# Fitting a nanobody to a flavin reductase

A small alanine on a surface strand sits at the heart of this site on the target, the NAD(P)H-flavin reductase of *Psychromonas*. The starting nanobody packs against it and hydrogen-bonds to its backbone, using both framework residues and binding loops (CDRs).

Target sequence: MPQVTCNVASIEKLNAFLYRIFLAPTKAVSFKAGQYVSVIMGEGDKRHFSIANTPSSELVELHIGATPDNKYAMQVVEKMQSGEPVEVEIANGAAYLREESTRPIILMAGGTGFSYVKSILEQIVEANLENPVYLYWGVKEYSHFYFEDQAKSWSEEHNNIHFHPVVELPEEDWLGKHGYVHQAVLDEFEDLSEFDIYIVGRFEMAKVAREDFIKRGAVIDNIYGDAFAFI

Starting nanobody: QVQLQESGGGLVQAGGSLRLSCAASGSNFSIAMRTWYRQAPGKQREWVATMLKSGRILYASSVEGRFTLSRDNAKNTVYLQMNSLKPEDTAVYYCNLLDDDDNYWGQGTQVTVSS

In silico complex, binder last:
């Protein structure tokens, strides 16, 4: 996998925990929507982050959720805030968008896994794919959404894109879907056999979701997620 | 050996304007990526604006619409025009130049915006 030097073209904190970072590679890169980079922190130390934009961009967009007690992500953010270049391997992951498929699409993301979904949705729009797309984005609390206005705009601007935000621990004034994000999918669809399903999130959630989706008729070869490389 | 020299800082009242310059000497980097960062006392360094090799310009949300980045390739200099300055713009402003393996920083120029 080739290493590329990238400059930090921009870095902004979106909320208490989340950084939106654009990297400018010093030479041309190739990736598919839904792939990730590995940030090289040292010998044998690679930190993985989903690419949040499309291959047509001159920049690589990352969403990094970092808190002081999460050294894995925080050290990457600190390095990027310094203004020094970073080395990345680009690109990794097999759970990329299958643009040749005409099947309806379920995109299911937890937390900051939205970056993965953003890459895929933007590519669907840029390539004018007309597949029905059902985006389920689950967060623990409403305040953890960070691009819900962008996701709403996609569904308002594109008749084939449907956005379903899901809050696990809703406040009393939340009128949307609640509970686990994969259960929201199961509540909406009796038969998943015709879908391409893209899953990003914590390993245990992804494992349970795939098992339950197969029970609801999903075809295992049409379920994509980088977590499944460990099964 | 490349050196970056910032200039144009100073004291200005809120609502005023300043133009920062970052001149590169020692070789021709007219196509390099040029970036401004700033650091206020007691705060982390903050990205301000970047001009990509393509000429595309990115601004931090806190300065968009007020700051304008431009380049004079003949002088190997980038300019940061800062309008409608606010006290929160007070910081040391640093320029950066990166082209492939060439990564250089200026010494910084102080901008102070009084209320």
């Amino acid at each position: 996998m080739p290493q590329v030097t990238c400059n930090v073209a921009s870095i902004e904190k979106l909320n208490a925990f989340l950084y939106r970072i654009f990297l400018a590679p010093t030479k041309a890169v190739s990736f598919k929507a839904g792939q990730y980079v590995s940030v090289i922190m040292g010998e044998g130390d690679k930190r993985h982050f989903s690419i949040a934009n499309t291959p047509s961009s001159e920049l690589v967009e990352l969403h990094i959720g970092a808190t002081p007690d999460n050294k894995y992500a925080m050290q990457v953010v600190e390095k990027m805030q310094s203004g020094e270049p970073v080395e990345v391997e680009i690109a990794n992951g097999a759970a990329y968008l299958r643009e040749e498929s005409t099947r309806p699409i379920i995109l299911m993301a937890g937390g900051t896994g939205f970056s993965y979904v953003k890459s895929i949705l933007e590519q669907i729009v840029e390539a004018n794919l007309e597949n029905p797309v059902y985006l389920y984005w689950g967060v623990k609390e409403y305040s953890h959404f960070y691009f819900e206005d962008q996701a709403k705009s996609w569904s308002e601007e594109h008749n084939n894109i449907h956005f379903h935000p899901v809050v696990e621990l809703p406040e009393e004034d939340w009128l949307g879907k609640h509970g686990y994000v994969h259960q929201a999918v199961l509540d909406e669809f009796e038969d998943l056999s015709e879908f391409d399903i893209y899953i990003v999130g914590r390993f245990e959630m992804a494992k349970v979701a795939r098992e339950d989706f197969i029970k609801r008729g999903a075809v295992i070869d049409n379920i994509y997620g980088d977590a499944f490389a460990f099964i | 050996q490349v050196q970056l020299q910032e200039s144009g800082g100073g004291l200005v009242q809120a609502g005023g304007s300043l133009r920062l310059s970052c001149a590169a000497s020692g070789s021709n980097f007219s196509i390099a990526m040029r970036t401004w960062y700033r650091q206020a006392p007691g705060k982390q360094r903050e990205w301000v604006a970047t001009m990509l090799k393509s000429g595309r310009i990115l601004y931090a949300s806190s300065v968009e619409g007020r700051f304008t980045l431009s380049r004079d390739n003949a002088k190997n200099t980038v300019y940061l025009q800062m309008n409608s300055l606010k006290p929160e713009d007070t910081a040391v402003y640093y320029c950066n130049l990166l082209d492939d393996d060439d990564n250089y920083w200026g010494q910084g120029t102080q901008v102070t915006v009084s209320s």

All structures and binding effects here come from computation, not measurement. Numbering runs sequentially along each chain rather than following an antibody scheme.

## 1. N103S

The binder's Asn103, in CDR3, hydrogen-bonds to target Glu84 and rests against Pro85. How does N103S affect recognition of the target?

Result: Predicted recognition improves, and the swap is kept. Ser103 only grazes those two residues, while binder Trp47 gains contact with target Ile11. The smaller side chain may let the nanobody settle differently.

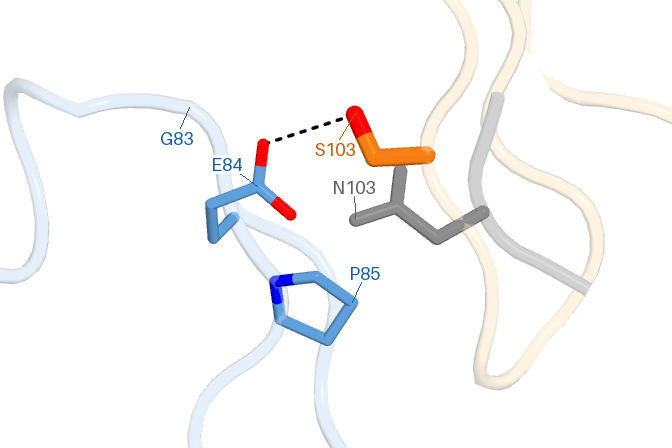
N103S beside target Gly83, Glu84 and Pro85, with the old side chain gray, the new one orange and target residues blue. Throughout, dashed lines are the polar contacts of just the one model drawn; the text counts only contacts that most of the models share.

## 2. S54D

In CDR2, binder Ser54 hydrogen-bonds to target Glu58. Does binding get worse or better with S54D?

Result: Far worse, the model predicts, so serine stays. No reliable pose emerges, plausibly because aspartate replaces a hydrogen-bond donor with a charge that repels Glu58.

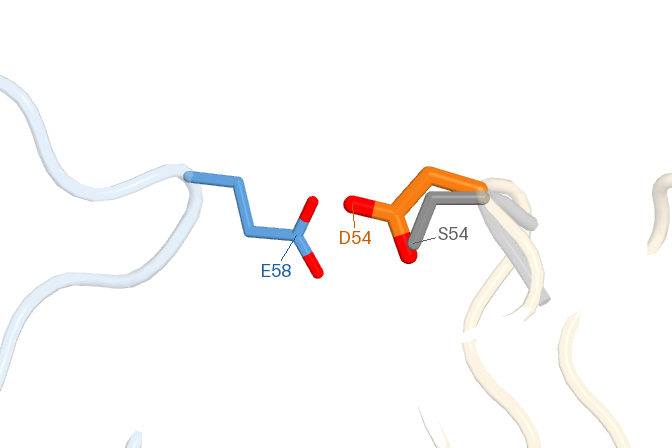
S54D laid onto the earlier design's pose, near target Glu58.

## 3. T50P

The binder's Thr50, in CDR2, touches target Ala9 and hydrogen-bonds to its backbone. Does T50P make this a better binder?

Result: No, it is predicted to be a far worse one and is dropped. The candidate cannot be placed with confidence. Proline lacks threonine's hydroxyl and may also distort the binder's strand.

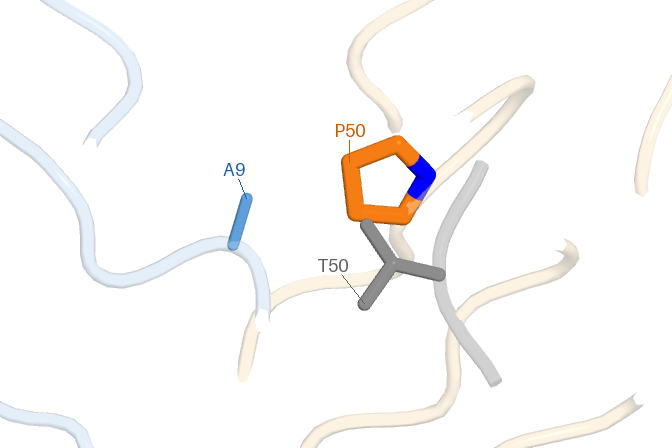
T50P beside target Ala9.

## 4. M33I

In CDR1, binder Met33 lies against target Asn7 and Ala9. What does M33I do to recognition?

Result: Predicted recognition suffers badly, and methionine stays. The model finds no dependable binding position. Isoleucine is also hydrophobic, but its shorter shape, branched near the backbone, may fit poorly.

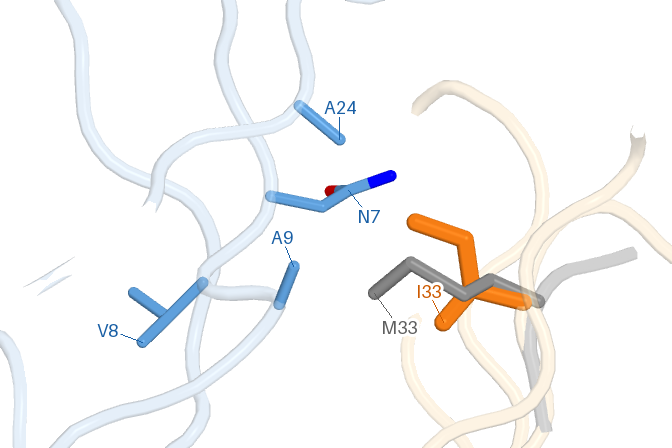
M33I laid onto the earlier design's pose, with target Asn7, Val8, Ala9 and Ala24.

## 5. M33S

M33S puts a small polar residue where binder Met33 meets target Asn7 and Ala9. Is binding worse or better?

Result: Much worse, by prediction, and the swap is discarded. Ser33 makes no lasting contact with the target, probably because it is too short.

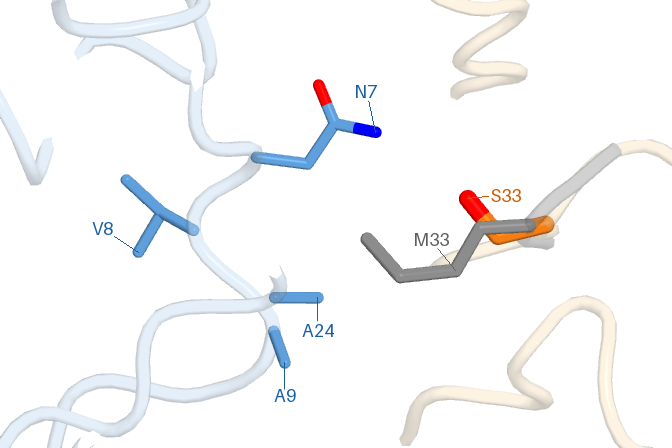
M33S with target Asn7, Val8, Ala9 and Ala24.

## 6. M33L

Leucine is close in size to binder Met33, which contacts target Asn7 and Ala9. Does M33L give a better binder?

Result: No, a worse one in the model, so Met33 remains. Leu33 keeps the Asn7 contact but loses Ala9. This partial fit may explain why it costs less than isoleucine or serine.

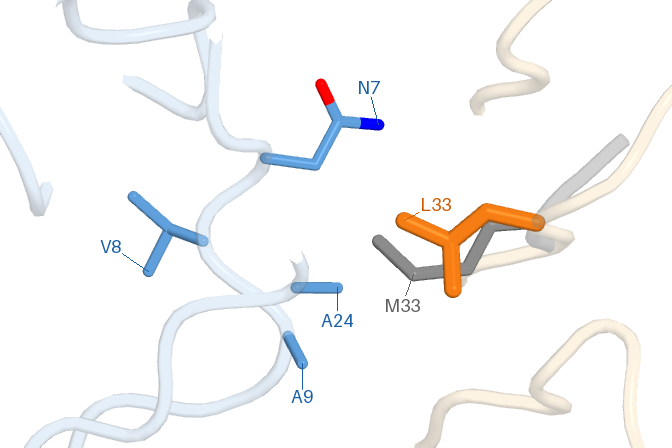
M33L with target Asn7, Val8, Ala9 and Ala24.

## 7. S54P

S54P places a rigid ring where binder Ser54 hydrogen-bonds to target Glu58. How does recognition respond?

Result: Computed recognition suffers greatly, and the swap is dropped. Pro54 has no stable target contact, and binder Leu52 loses touch with Glu58. Binder Lys53 and Arg56 gain salt bridges to that glutamate, but these apparently cannot make up for the lost hydroxyl or an altered loop.

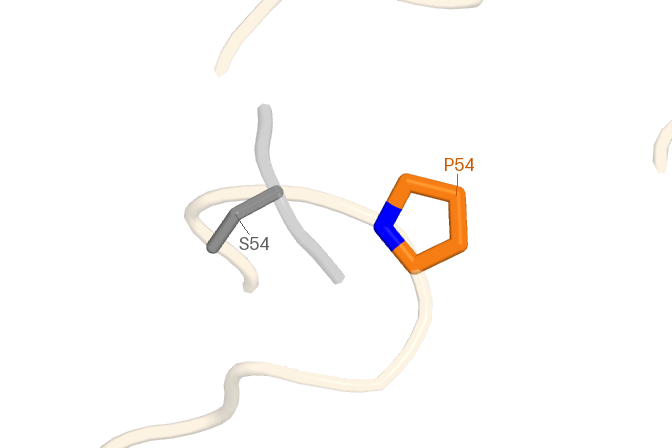
S54P with the old binder laid onto the new pose and no target residue close enough to draw.

## 8. L98D

The binder's Leu98, in CDR3, nestles against target Asn7 and Pro85. Does binding get worse or better with L98D?

Result: Far worse, as modelled, so leucine stays. The pose becomes uncertain. A likely cause is the cost of burying a charge where a nonpolar side chain fits.

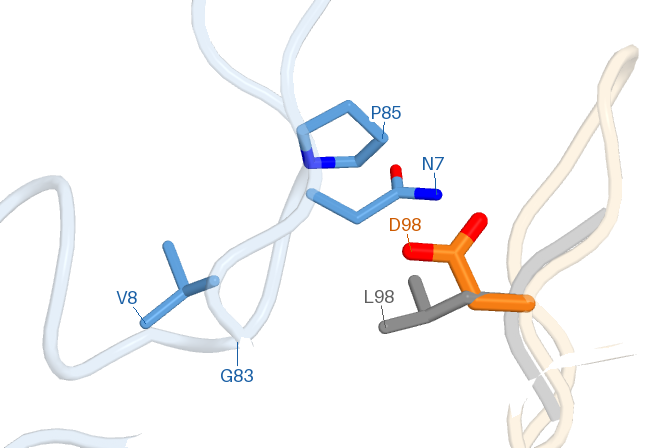
L98D laid onto the earlier design's pose, with target Asn7, Val8, Gly83 and Pro85.

## 9. L52D

In CDR2, binder Leu52 leans on target Glu58 and Leu59. Does L52D make the binder better?

Result: No, the prediction is far worse, and the candidate is set aside. No convincing complex forms in the model. Aspartate probably sacrifices hydrophobic packing with Leu59 while repelling Glu58.

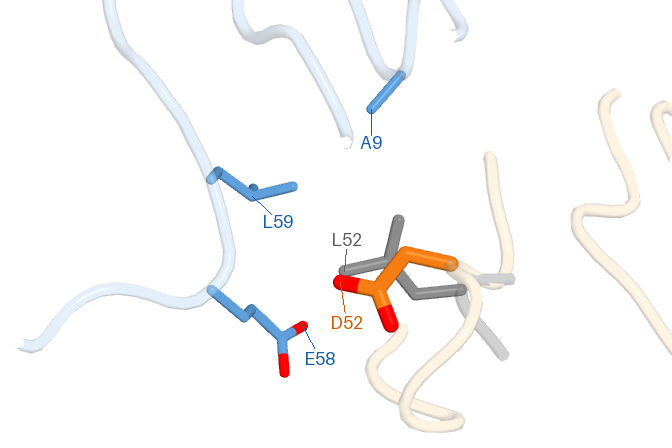
L52D laid onto the earlier design's pose, with target Ala9, Glu58 and Leu59.

## 10. M33Q

The best design so far carries only N103S, and its Met33 contacts target Asn7 and Ala9. What is the effect of M33Q on recognition?

Result: Predicted recognition improves, making M33Q+N103S the best design so far. Gln33 trades methionine's packing for a hydrogen bond to the backbone of target Val8. Set against isoleucine, serine and leucine, this suggests that the position needs a long, slender side chain and rewards a polar tip.

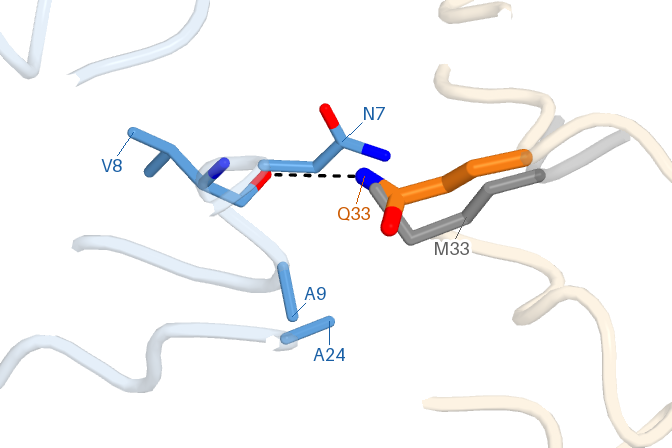
M33Q with target Asn7, Val8, Ala9 and Ala24.

## 11. S103N

In the best design so far, binder Ser103 now hydrogen-bonds to target Glu84. Is binding worse or better when S103N restores the original residue?

Result: Worse, the model suggests, and serine is retained. Asn103 touches target Pro85 but does not bond to Glu84. Serine is preferred with either Met33 or Gln33, perhaps because it fits more easily.

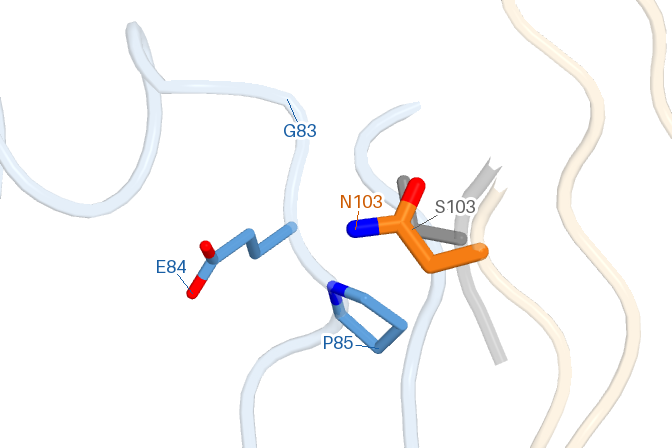
S103N beside target Gly83, Glu84 and Pro85.

## 12. R56S

The binder's Arg56, in CDR2, now only brushes target Glu58 and Leu59. Does R56S make a better binder?

Result: No, a worse one by prediction, so arginine stays. Ser56 gains a hydrogen bond to Glu58, so the contacts do not explain the decline. Losing a positive charge near that glutamate may matter.

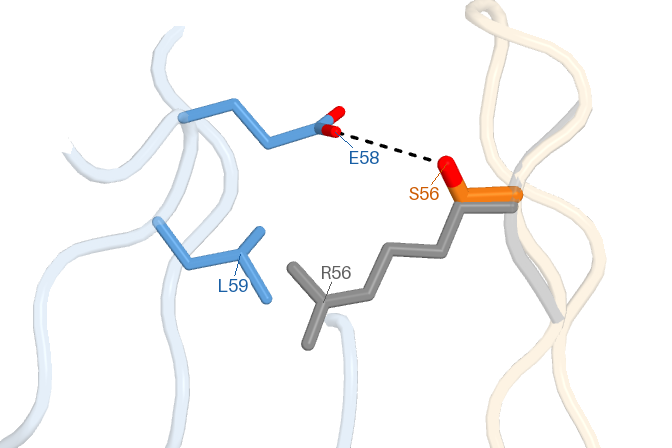
R56S beside target Glu58 and Leu59.

## 13. T50W

T50W substitutes a large aromatic residue for binder Thr50, which touches target Ala9 and bonds to its backbone. What happens to recognition?

Result: Modelled recognition suffers severely, and threonine remains. The candidate has no trustworthy pose. Tryptophan probably crowds the target strand and, like proline, removes the hydroxyl.

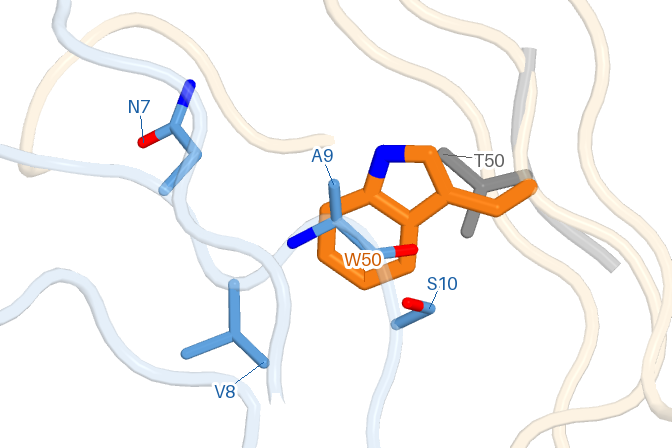
T50W laid onto the earlier design's pose, with target Asn7, Val8, Ala9 and Ser10.

## 14. K53R

In CDR2, binder Lys53 makes only glancing contact with target Asn7. Does binding get worse or better with K53R, which preserves the charge?

Result: Much worse, according to the prediction, so lysine stays. Arg53 presses against target Thr26 and hydrogen-bonds to its backbone, while binder Trp47 loses contact with target Ile11. The new attachment may pull the nanobody out of a better position.

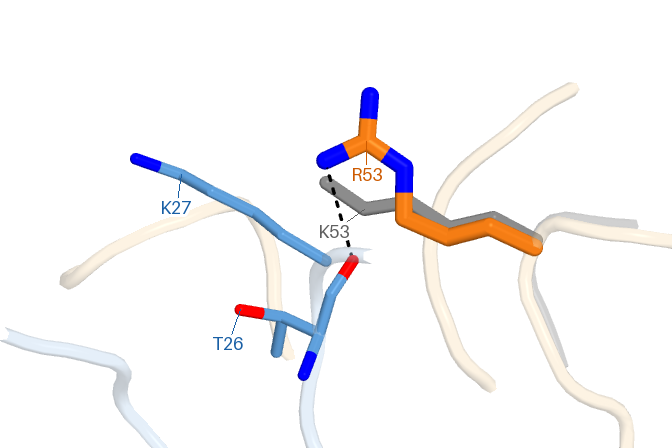
K53R with the old binder laid onto the new pose, near target Thr26 and Lys27.

## 15. D101G

The binder's Asp101, in CDR3, hydrogen-bonds to target Thr5 and lies near the similarly charged target Glu87. Does D101G make this a better binder?

Result: Yes, it is predicted to, and the swap is kept. Gly101 merely skims target Thr5, Asn7, Thr26 and Pro85. Relief from charge repulsion seems to outweigh the lost hydrogen bond, and glycine's flexibility may help.

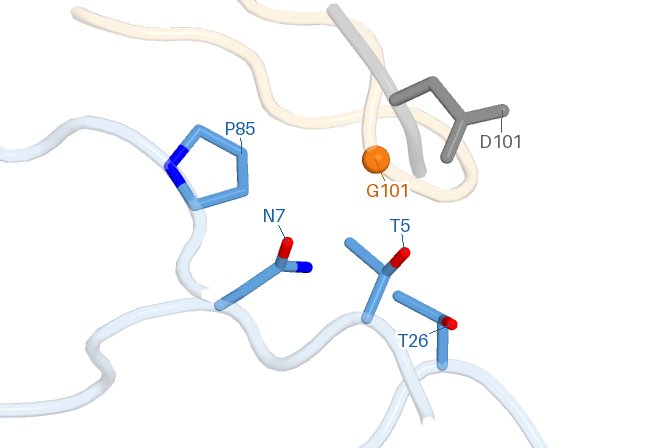
D101G with target Thr5, Asn7, Thr26 and Pro85.

## What this target wants from a binder

The best design overall is M33Q+D101G+N103S. It is predicted to bind far better than the starting nanobody, with a confidently modelled interface.

Final sequence: QVQLQESGGGLVQAGGSLRLSCAASGSNFSIAQRTWYRQAPGKQREWVATMLKSGRILYASSVEGRFTLSRDNAKNTVYLQMNSLKPEDTAVYYCNLLDDGDSYWGQGTQVTVSS

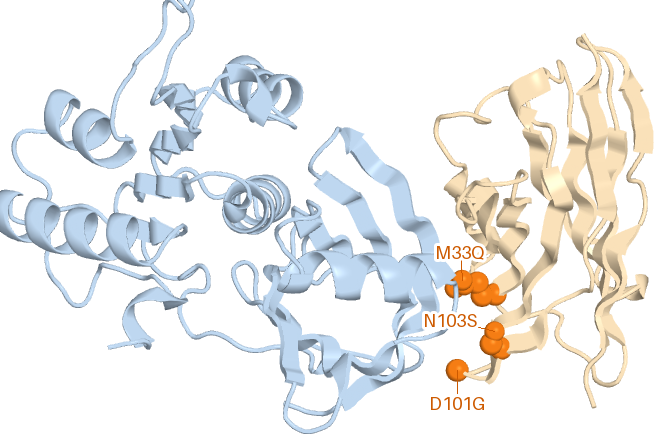
The whole final complex, with the target pale blue, the binder pale orange and the changes M33Q+D101G+N103S as orange spheres.

The predictions favor a binder that hydrogen-bonds to the target's exposed strand backbone: Gln33 reaches target Val8, while Trp47 and Thr50 engage target Ala9. Position 33 does best with a long, polar-tipped side chain, and position 50 with compact threonine. Alongside them, binder Leu58 covers Ala9, Trp47 lies across target Ser10 to Glu12, and binder Ser61 bonds to Glu12.

On the flanks, the models favor hydrophobic binder residues, Leu52 against target Leu59 and Leu98 against target Asn7 and Pro85. The small hydroxyl side chains of binder Ser54 and Ser103 suit target Glu58 and Glu84 respectively. The framework aromatics Tyr37 and Trp105 rest on target Gly83, though no swap tests them.

The predictions argue against aspartate at binder positions 52, 54, 98 and 101 on this acidic surface, proline at 50 or 54, tryptophan at 50, and shorter side chains at 33. They also favor keeping binder Lys53 and Arg56, where replacements gain a hydrogen bond yet leave a poorer design.